Q: What is the target?

A: It is a RelE/ParE family toxin from a type II toxin-antitoxin system in Alphaproteobacteria, possibly just one domain of the protein.

Q: The binder is a 73-residue minibinder, and these are the starting sequences.

Target: MSHRLTAPAERDILDILRMTRTRFGTAQLRTYATLIEKAMQMVAEAPDRPGMLPRPELGPDVRLFHLELAAGRRGAAAHCLYYTTGLLPDGTIGTIILRVLHEGMEPRRKVARSLTGLS

Binder: MSEEVRRFKELARKGLGEPVEIFVKAVEEEVPEEDYKELEEALERAKKTGDPADILEFLALAAIIGEDLEEKQ

Predicted starting complex, target first:
């Protein structure tokens, strides 16, 4: 039901939205922010939801969810959420968003770095 | 991420209240009028709706603008 962003994931989102604003304007920043938030809520509510891909080679319980699945239209987004299960600030177990990466990026080092920052 | 950006996010998690409004107003003279207008409108929308997406928009704009101010220093 609940989720948290790692510092790298927060930086990823900011970089994505900065680039979106620079290229397409604040209206498109708003649109993409809505999509990102929707996708995070979706994986928090149902971490094993249809369309998620397990990525155990990246780390324990690491999963991938493509943002286009939150948009409901193929090609509507170019980024993927990488997430795992872990302890939230309120002491409950929930979803940890590890990274938000462009679909063309190599995730191994970036996800590993985010995982080692969990403490 | 700058300390101002991190502090904005912490304050917003406690609600978009007076401390956030004071910060937005404090940067009015330091940023281009167009950027300030966008930031203020996003804050008001987030306060009015409470929608997590509107909050994310505001936080992102605040972080982007804050980083731009630091780079000019």
């Amino acid at each position: 039901m609940s989720h948290r962003l790692t510092a790298p994931a927060e930086r990823d989102i900011l970089d994505i939205l900065r680039m979106t604003r620079t290229r397409f304007g604040t209206a498109q920043l708003r649109t993409y922010a809505t999509l990102i938030e929707k996708a995070m809520q979706m994986v928090a509510e149902a971490p094993d939801r249809p369309g998620m891909l397990p990525r155990p080679e990246l780390g324990p319980d690491v999963r991938l969810f493509h943002l286009e699945l939150a948009a409901g239209r193929r090609g509507a987004a170019a980024h993927c959420l990488y997430y795992t299960t872990g302890l939230l600030p309120d002491g409950t177990i929930g979803t940890i968003i590890l990274r938000v990466l462009h679909e063309g990026m190599e995730p191994r080092r970036k996800v590993a770095r985010s995982l080692t920052g969990l403490s | 991420m700058s300390e101002e950006v991190r502090r904005f996010k912490e304050l917003a998690r406690k609600g978009l209240g007076e401390p956030v409004e004071i910060f937005v107003k404090a940067v009015e003279e330091e940023v281009p009028e167009e950027d300030y207008k966008e930031l203020e409108e996003a804050l008001e929308r987030a306060k009015k709706t409470g929608d997590p997406a509107d909050i994310l928009e505001f936080l992102a704009l605040a972080a982007i603008i804050g980083e731009d101010l630091e780079e000019k220093q």

What is the site like?

A: It is mostly helical. The target's I13, L14, L17, L29, A33 and I36 offer a hydrophobic surface, accompanied by basic R11, R18, R21 and R30 and acidic E10 and E37. The binder meets it mainly with helix 4, assisted by helices 1 and 3. Every structure and binding outcome here is predicted from a modelled interface, and none is measured.

Q: Each trial mutates the parent, the best design so far. The first changes P to G at position 52 and A to E at position 60. In binder helix 4, P52 rests against the target's E37 and A60 against L17. I only have budget for variants that improve binding. Does this qualify?

A: It doesn't; predicted binding falls sharply, and no reliable bound structure emerges. Glutamate may put a charge against hydrophobic L17, while glycine gives up proline's rigidity. Either could be responsible.

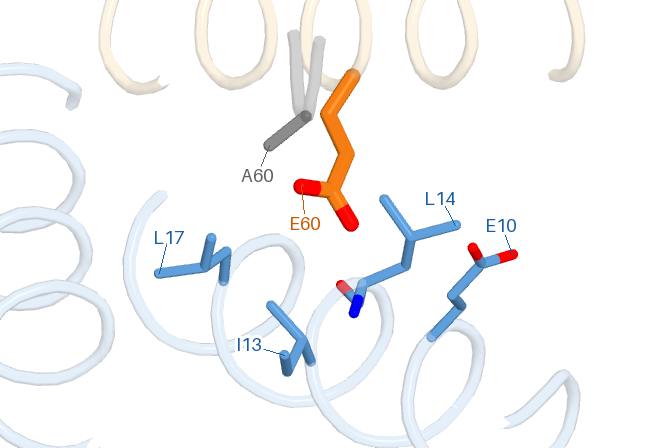
A to E at position 60, overlaid on the parent's pose near target E10, I13, L14 and L17, with the old side chain gray, the new one orange and target residues blue. Each close-up shows one of several predicted models, with close polar atoms joined by dashes; the discussion ignores those that don't recur across predictions.

Q: Next come D to N at position 35 and A to Q at position 53. D35, in helix 3, forms a salt bridge with the target's R21, and A53, in helix 4, touches T34 and E37. What is the net effect?

A: A large net loss in predicted binding, with no dependable pose. Asparagine lacks the charge for that bridge, and glutamine may be too long for alanine's space.

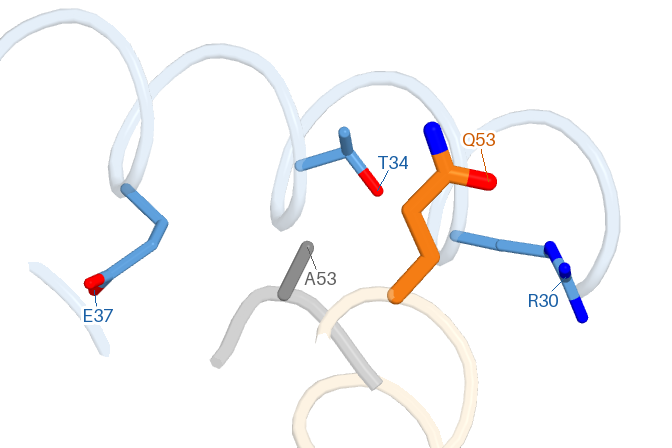
A to Q at position 53, with target R30, T34 and E37.

Q: Take E to L at position 38 and L to K at position 56. E38, in helix 3, pairs with the target's R21 and hydrogen-bonds to T26. L56, in helix 4, lies against A33 and I36. True or false: this variant would outperform the parent.

A: False, it is predicted to underperform badly, and its placement is uncertain. The mutations plausibly create opposite mismatches, with a hydrocarbon among polar partners and a charge on a hydrophobic patch.

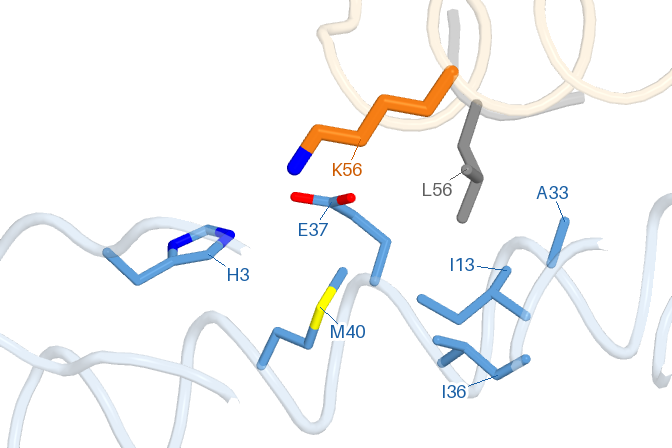
L to K at position 56, overlaid on the parent's pose near target I13, A33, I36, E37 and M40.

Q: What about R to Y at position 13, with L to M at position 56? R13, in helix 1, forms a salt bridge with the target's E10, and L56 touches A33 and I36. Does the binder bind better?

A: No, worse in the prediction. Y13 finds no lasting partner, while M56 keeps both contacts and adds E37. The lost bridge may explain it, or flexible methionine may fit less snugly than leucine.

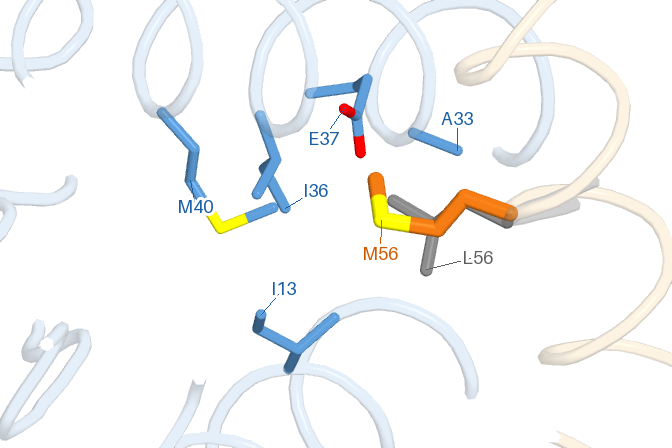
L to M at position 56, with target I13, A33, I36, E37 and M40.

Q: Now consider L to A at position 56 and E to L at position 67. L56 covers the target's A33 and I36, while E67, farther along helix 4, bridges to R11 and R18. Does this sacrifice binding strength?

A: Yes, much of the predicted strength is sacrificed, and there is no trustworthy pose. Alanine probably leaves the hydrophobic patch underfilled, and leucine cannot balance the arginines' charge.

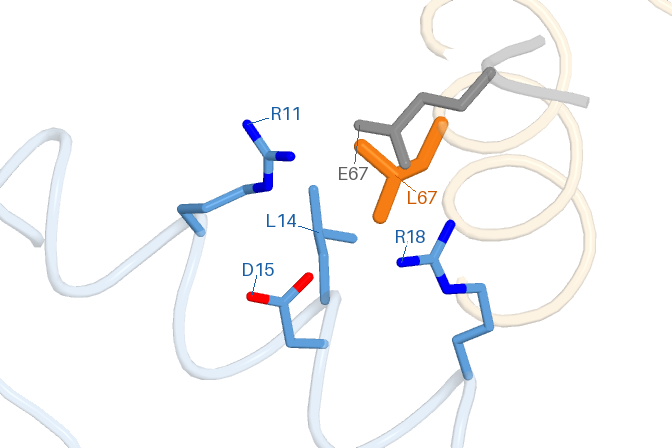
E to L at position 67, with target R11, L14, D15 and R18.

Q: This trial changes E to W at position 57 and A to V at position 60. In helix 4, E57 lies along the target's L29 and R30, forming a salt bridge with the latter, and A60 touches L17. Is it worth synthesizing for tighter binding?

A: No, it is predicted to bind far worse, with no convincing arrangement on the target. Both side chains grow, so crowding is a reasonable guess. Valine also suits helices less well than alanine.

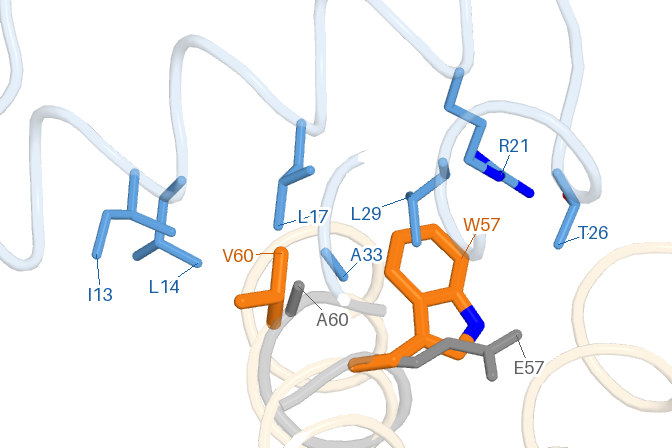
E to W at position 57 and A to V at position 60, overlaid on the parent's pose near target L14, L17, R21, T26, L29 and A33.

Q: Next are M to G at position 1 and D to G at position 68. M1, in the terminal loop, grazes the target's E10, R11 and L14. D68, in helix 4, pairs with R18. Does this qualify for my budget?

A: It doesn't; predicted binding goes down. Neither glycine holds a contact, and the binder shifts. L56 reaches the target's I13, but I64 loses its backbone hydrogen bond to R18. A looser hold on that arginine may contribute.

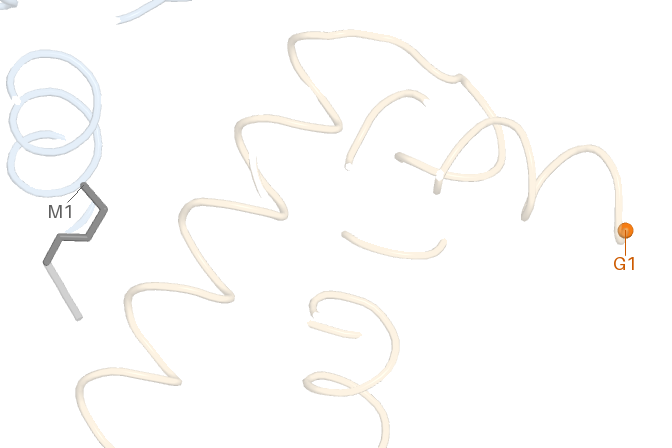
M to G at position 1, with the parent overlaid on the new pose and no target residue close enough to draw.

Q: Consider K to I at position 9 and A to G at position 53. K9, in helix 1, forms a salt bridge with the target's E10, and A53 sits against T34 and E37. What is the net effect?

A: A large net gain in predicted binding, so both mutations enter the parent. I9 has no stable target contact, G53 only brushes A33, T34 and E37, and L56 now reaches I13. Removing a methyl group may let helix 4 settle closer, which would fit the earlier loss with glutamine at 53. Neither mutation is tested alone, however.

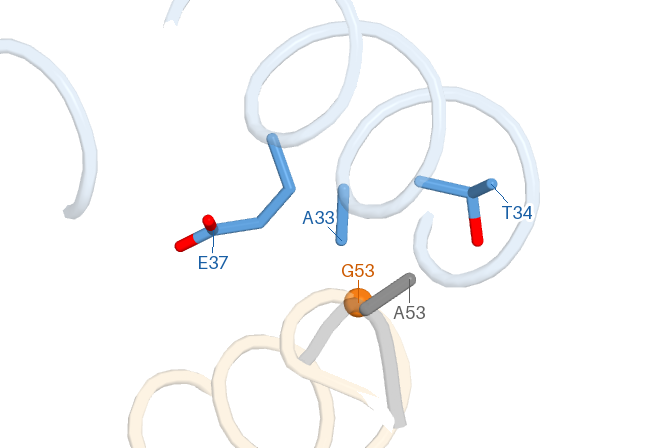
A to G at position 53, with target A33, T34 and E37.

Q: Then come M to L at position 1 and L to T at position 56. In this parent, M1 touches the target's L14, and L56 nestles among I13, L17, A33, I36 and E37. True or false: the variant would outperform it.

A: False, it is expected to underperform by a wide margin. L1 still meets L14, but T56 keeps only A33 and a hydrogen bond to E37. That bond probably cannot repay the lost hydrophobic packing.

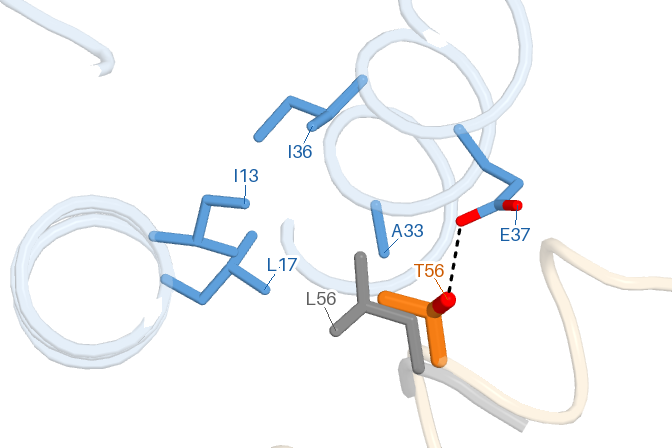
L to T at position 56, with target I13, L17, A33, I36 and E37.

Q: Take M to I at position 1 and L to F at position 61. M1 contacts the target's L14, while L61, in helix 4, lies against R21 and L29. Does the binder bind better?

A: No, far worse by prediction, and the pose is unresolved. A rigid aromatic ring may not fit leucine's space, though the terminal mutation could also matter.

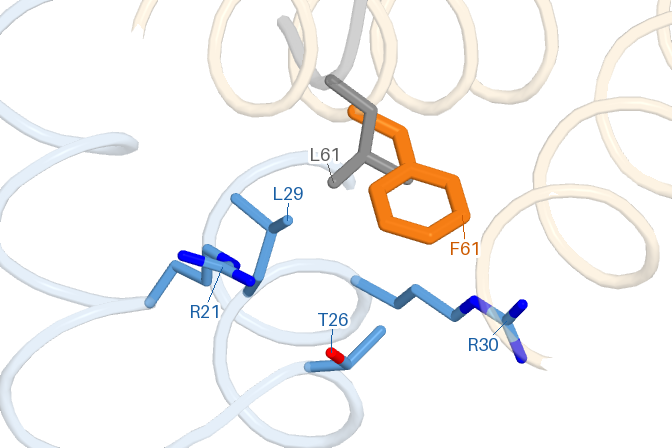
L to F at position 61, with target R21, T26, L29 and R30.

Q: How about M to Y at position 1 and L to I at position 59? M1 touches the target's L14, and L59, in helix 4, has no regular target partner. Does this sacrifice strength?

A: Yes, predicted strength is sacrificed. Y1 rests on L14 and I59 skims it, but the binder's A63 loses contact with it. The new side chains may disturb the fit around that leucine.

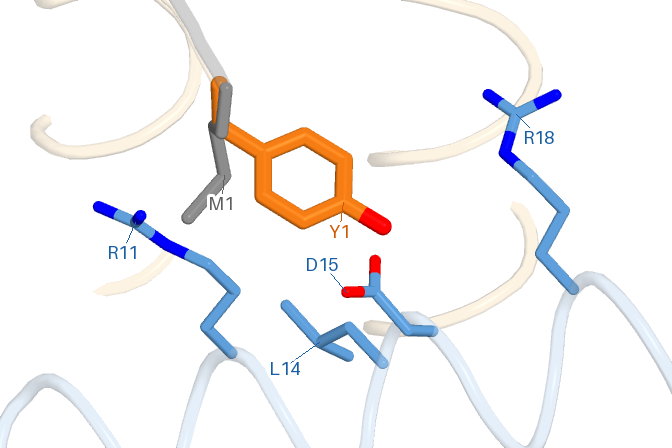
M to Y at position 1, with target R11, L14, D15 and R18.

Q: Now E to V at position 57 accompanies L to I at position 59. E57 touches the target's L29 and bridges to R30, while L59 makes no steady contact. Is this worth synthesizing?

A: Yes, likely worth it: predicted binding improves, and this becomes the parent. V57 touches L29 and R30 without the salt bridge, and I59 stays off the target. The binder's R45 loses contact with R30, and L61 with L29. Less contact between like-charged arginines might help, but the contacts offer no clear explanation.

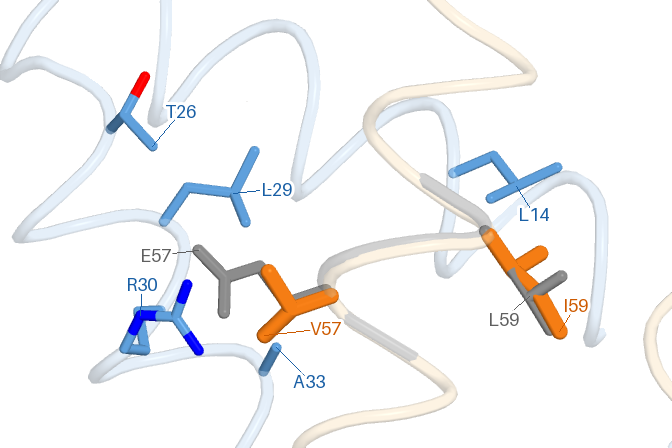
E to V at position 57 and L to I at position 59, with target L14, T26, L29, R30 and A33.

Q: Next are A to D at position 63 and E to T at position 67, both in helix 4. A63 touches the target's L14, and E67 bridges to R11 and R18. Does this qualify for my budget?

A: It doesn't; predicted binding goes down. D63 takes over the bridges and still touches L14, while T67 hydrogen-bonds to R18. I64 gains contact with R21 but loses its backbone hydrogen bond to R18, and D68 loses its bridge there. Relocating the acid seems to disrupt this network, and a charge beside L14 may be costly.

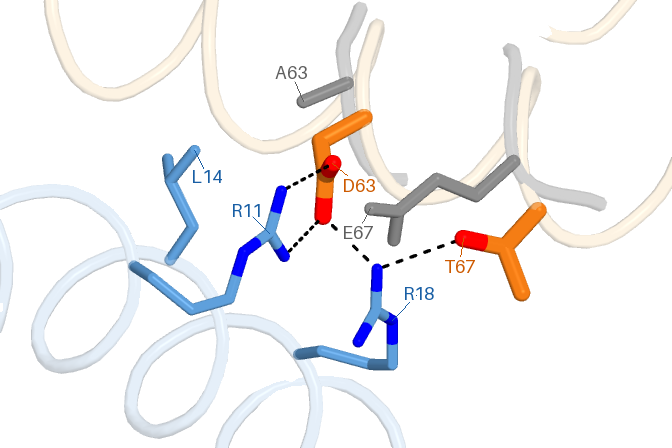
A to D at position 63 and E to T at position 67, with target R11, L14 and R18.

Q: Consider V to E at position 57 and A to G at position 62. V57 lies against the target's L29 and R30, and A62, in helix 4, has no lasting target contact. What is the net effect?

A: A net gain in predicted binding, and both mutations carry forward. E57 touches the same residues without recovering its salt bridge, and G62 has no target partner. The binder's R45 again meets R30, and L61 meets L29. Since valine is evidently dispensable, subtle adjustments of helix 4 through positions 59 and 62 may underlie these gains, although the contacts don't establish that.

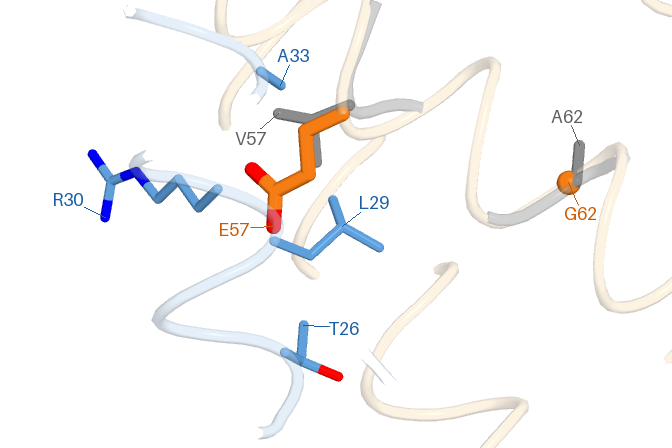
V to E at position 57 and A to G at position 62, with target T26, L29, R30 and A33.

Q: This trial has P to A at position 52 and L to I at position 56. P52 touches the target's E37, and L56 contacts I13, L17, A33, I36 and E37. True or false: it would outperform the parent.

A: False, it is predicted to fall far short, with no credible bound structure. Isoleucine is as hydrophobic as leucine but branches nearer the backbone, so shape may matter. Losing proline could also alter the helix's start.

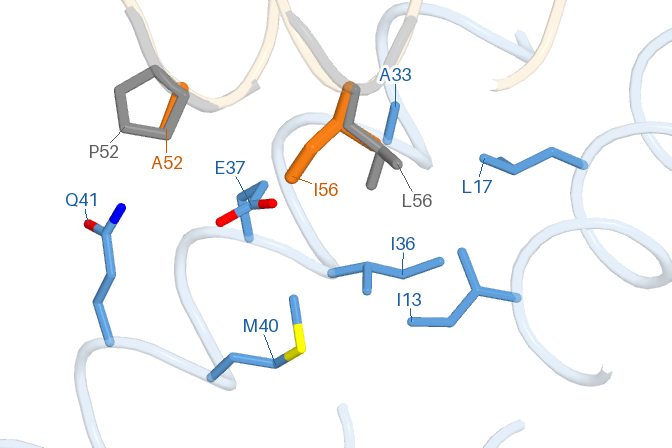
L to I at position 56 and P to A at position 52, overlaid on the parent's pose near target I13, L17, A33, I36 and E37.

Q: Take E to K at position 3 and E to K at position 4. Both glutamates are in helix 1, without steady target contacts. Does the binder bind better?

A: No, about the same in the prediction, so the parent stays. Neither lysine engages the target, which probably explains why reversing the charges matters so little.

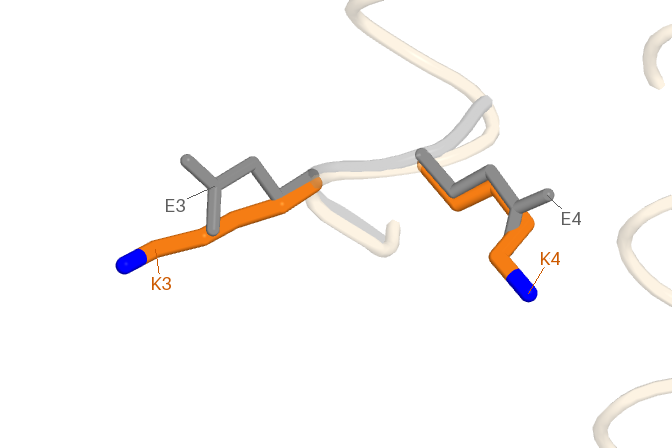
E to K at positions 3 and 4, with no target residue close enough to draw.

Q: Which design is best overall?

A: The one from trial 14, which has a confidently modelled interface and is predicted to bind far better than the start. It carries K to I at position 9, A to G at position 53, L to I at position 59 and A to G at position 62, with glutamate restored at 57.

Its sequence is: MSEEVRRFIELARKGLGEPVEIFVKAVEEEVPEEDYKELEEALERAKKTGDPGDILEFIALGAIIGEDLEEKQ

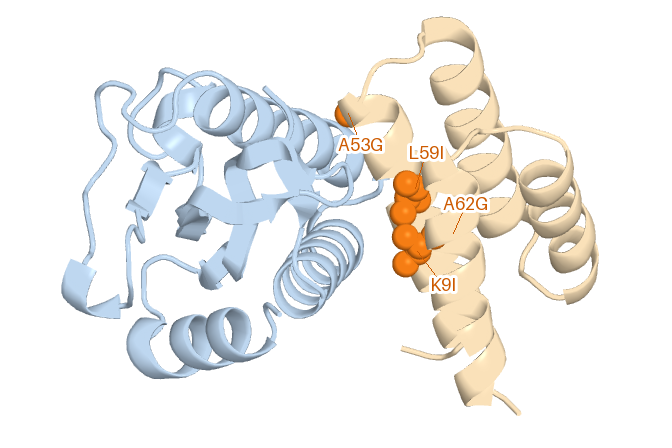
The final complex, with the target pale blue, the binder pale orange and side chains that differ from the start as orange spheres.

Q: What does this target want from a binder?

A: The predictions favor a close-fitting helix 4, though the paired mutations leave individual effects uncertain. Leucine at 56 covers the target's I13, L17, A33 and I36, and every variant replacing it fares worse. Around it, they favor P52 against E37, glycine at 53, small alanines at 60 and 63 against L17 and L14, and leucine at 61 against R21 and L29.

They also favor acids facing the target's arginines: D35 and E38 for R21, D54 for R30, E67 for R11 and R18, and D68 for R18. The binder's I64 also lies against R18, and its R13 pairs with E10, while the starting bridges from K9 and E57 appear dispensable. The predictions weigh against extra bulk at 53, 60 or 61, charges on the hydrophobic surface, and removing the acids that hold R11, R18 and R21.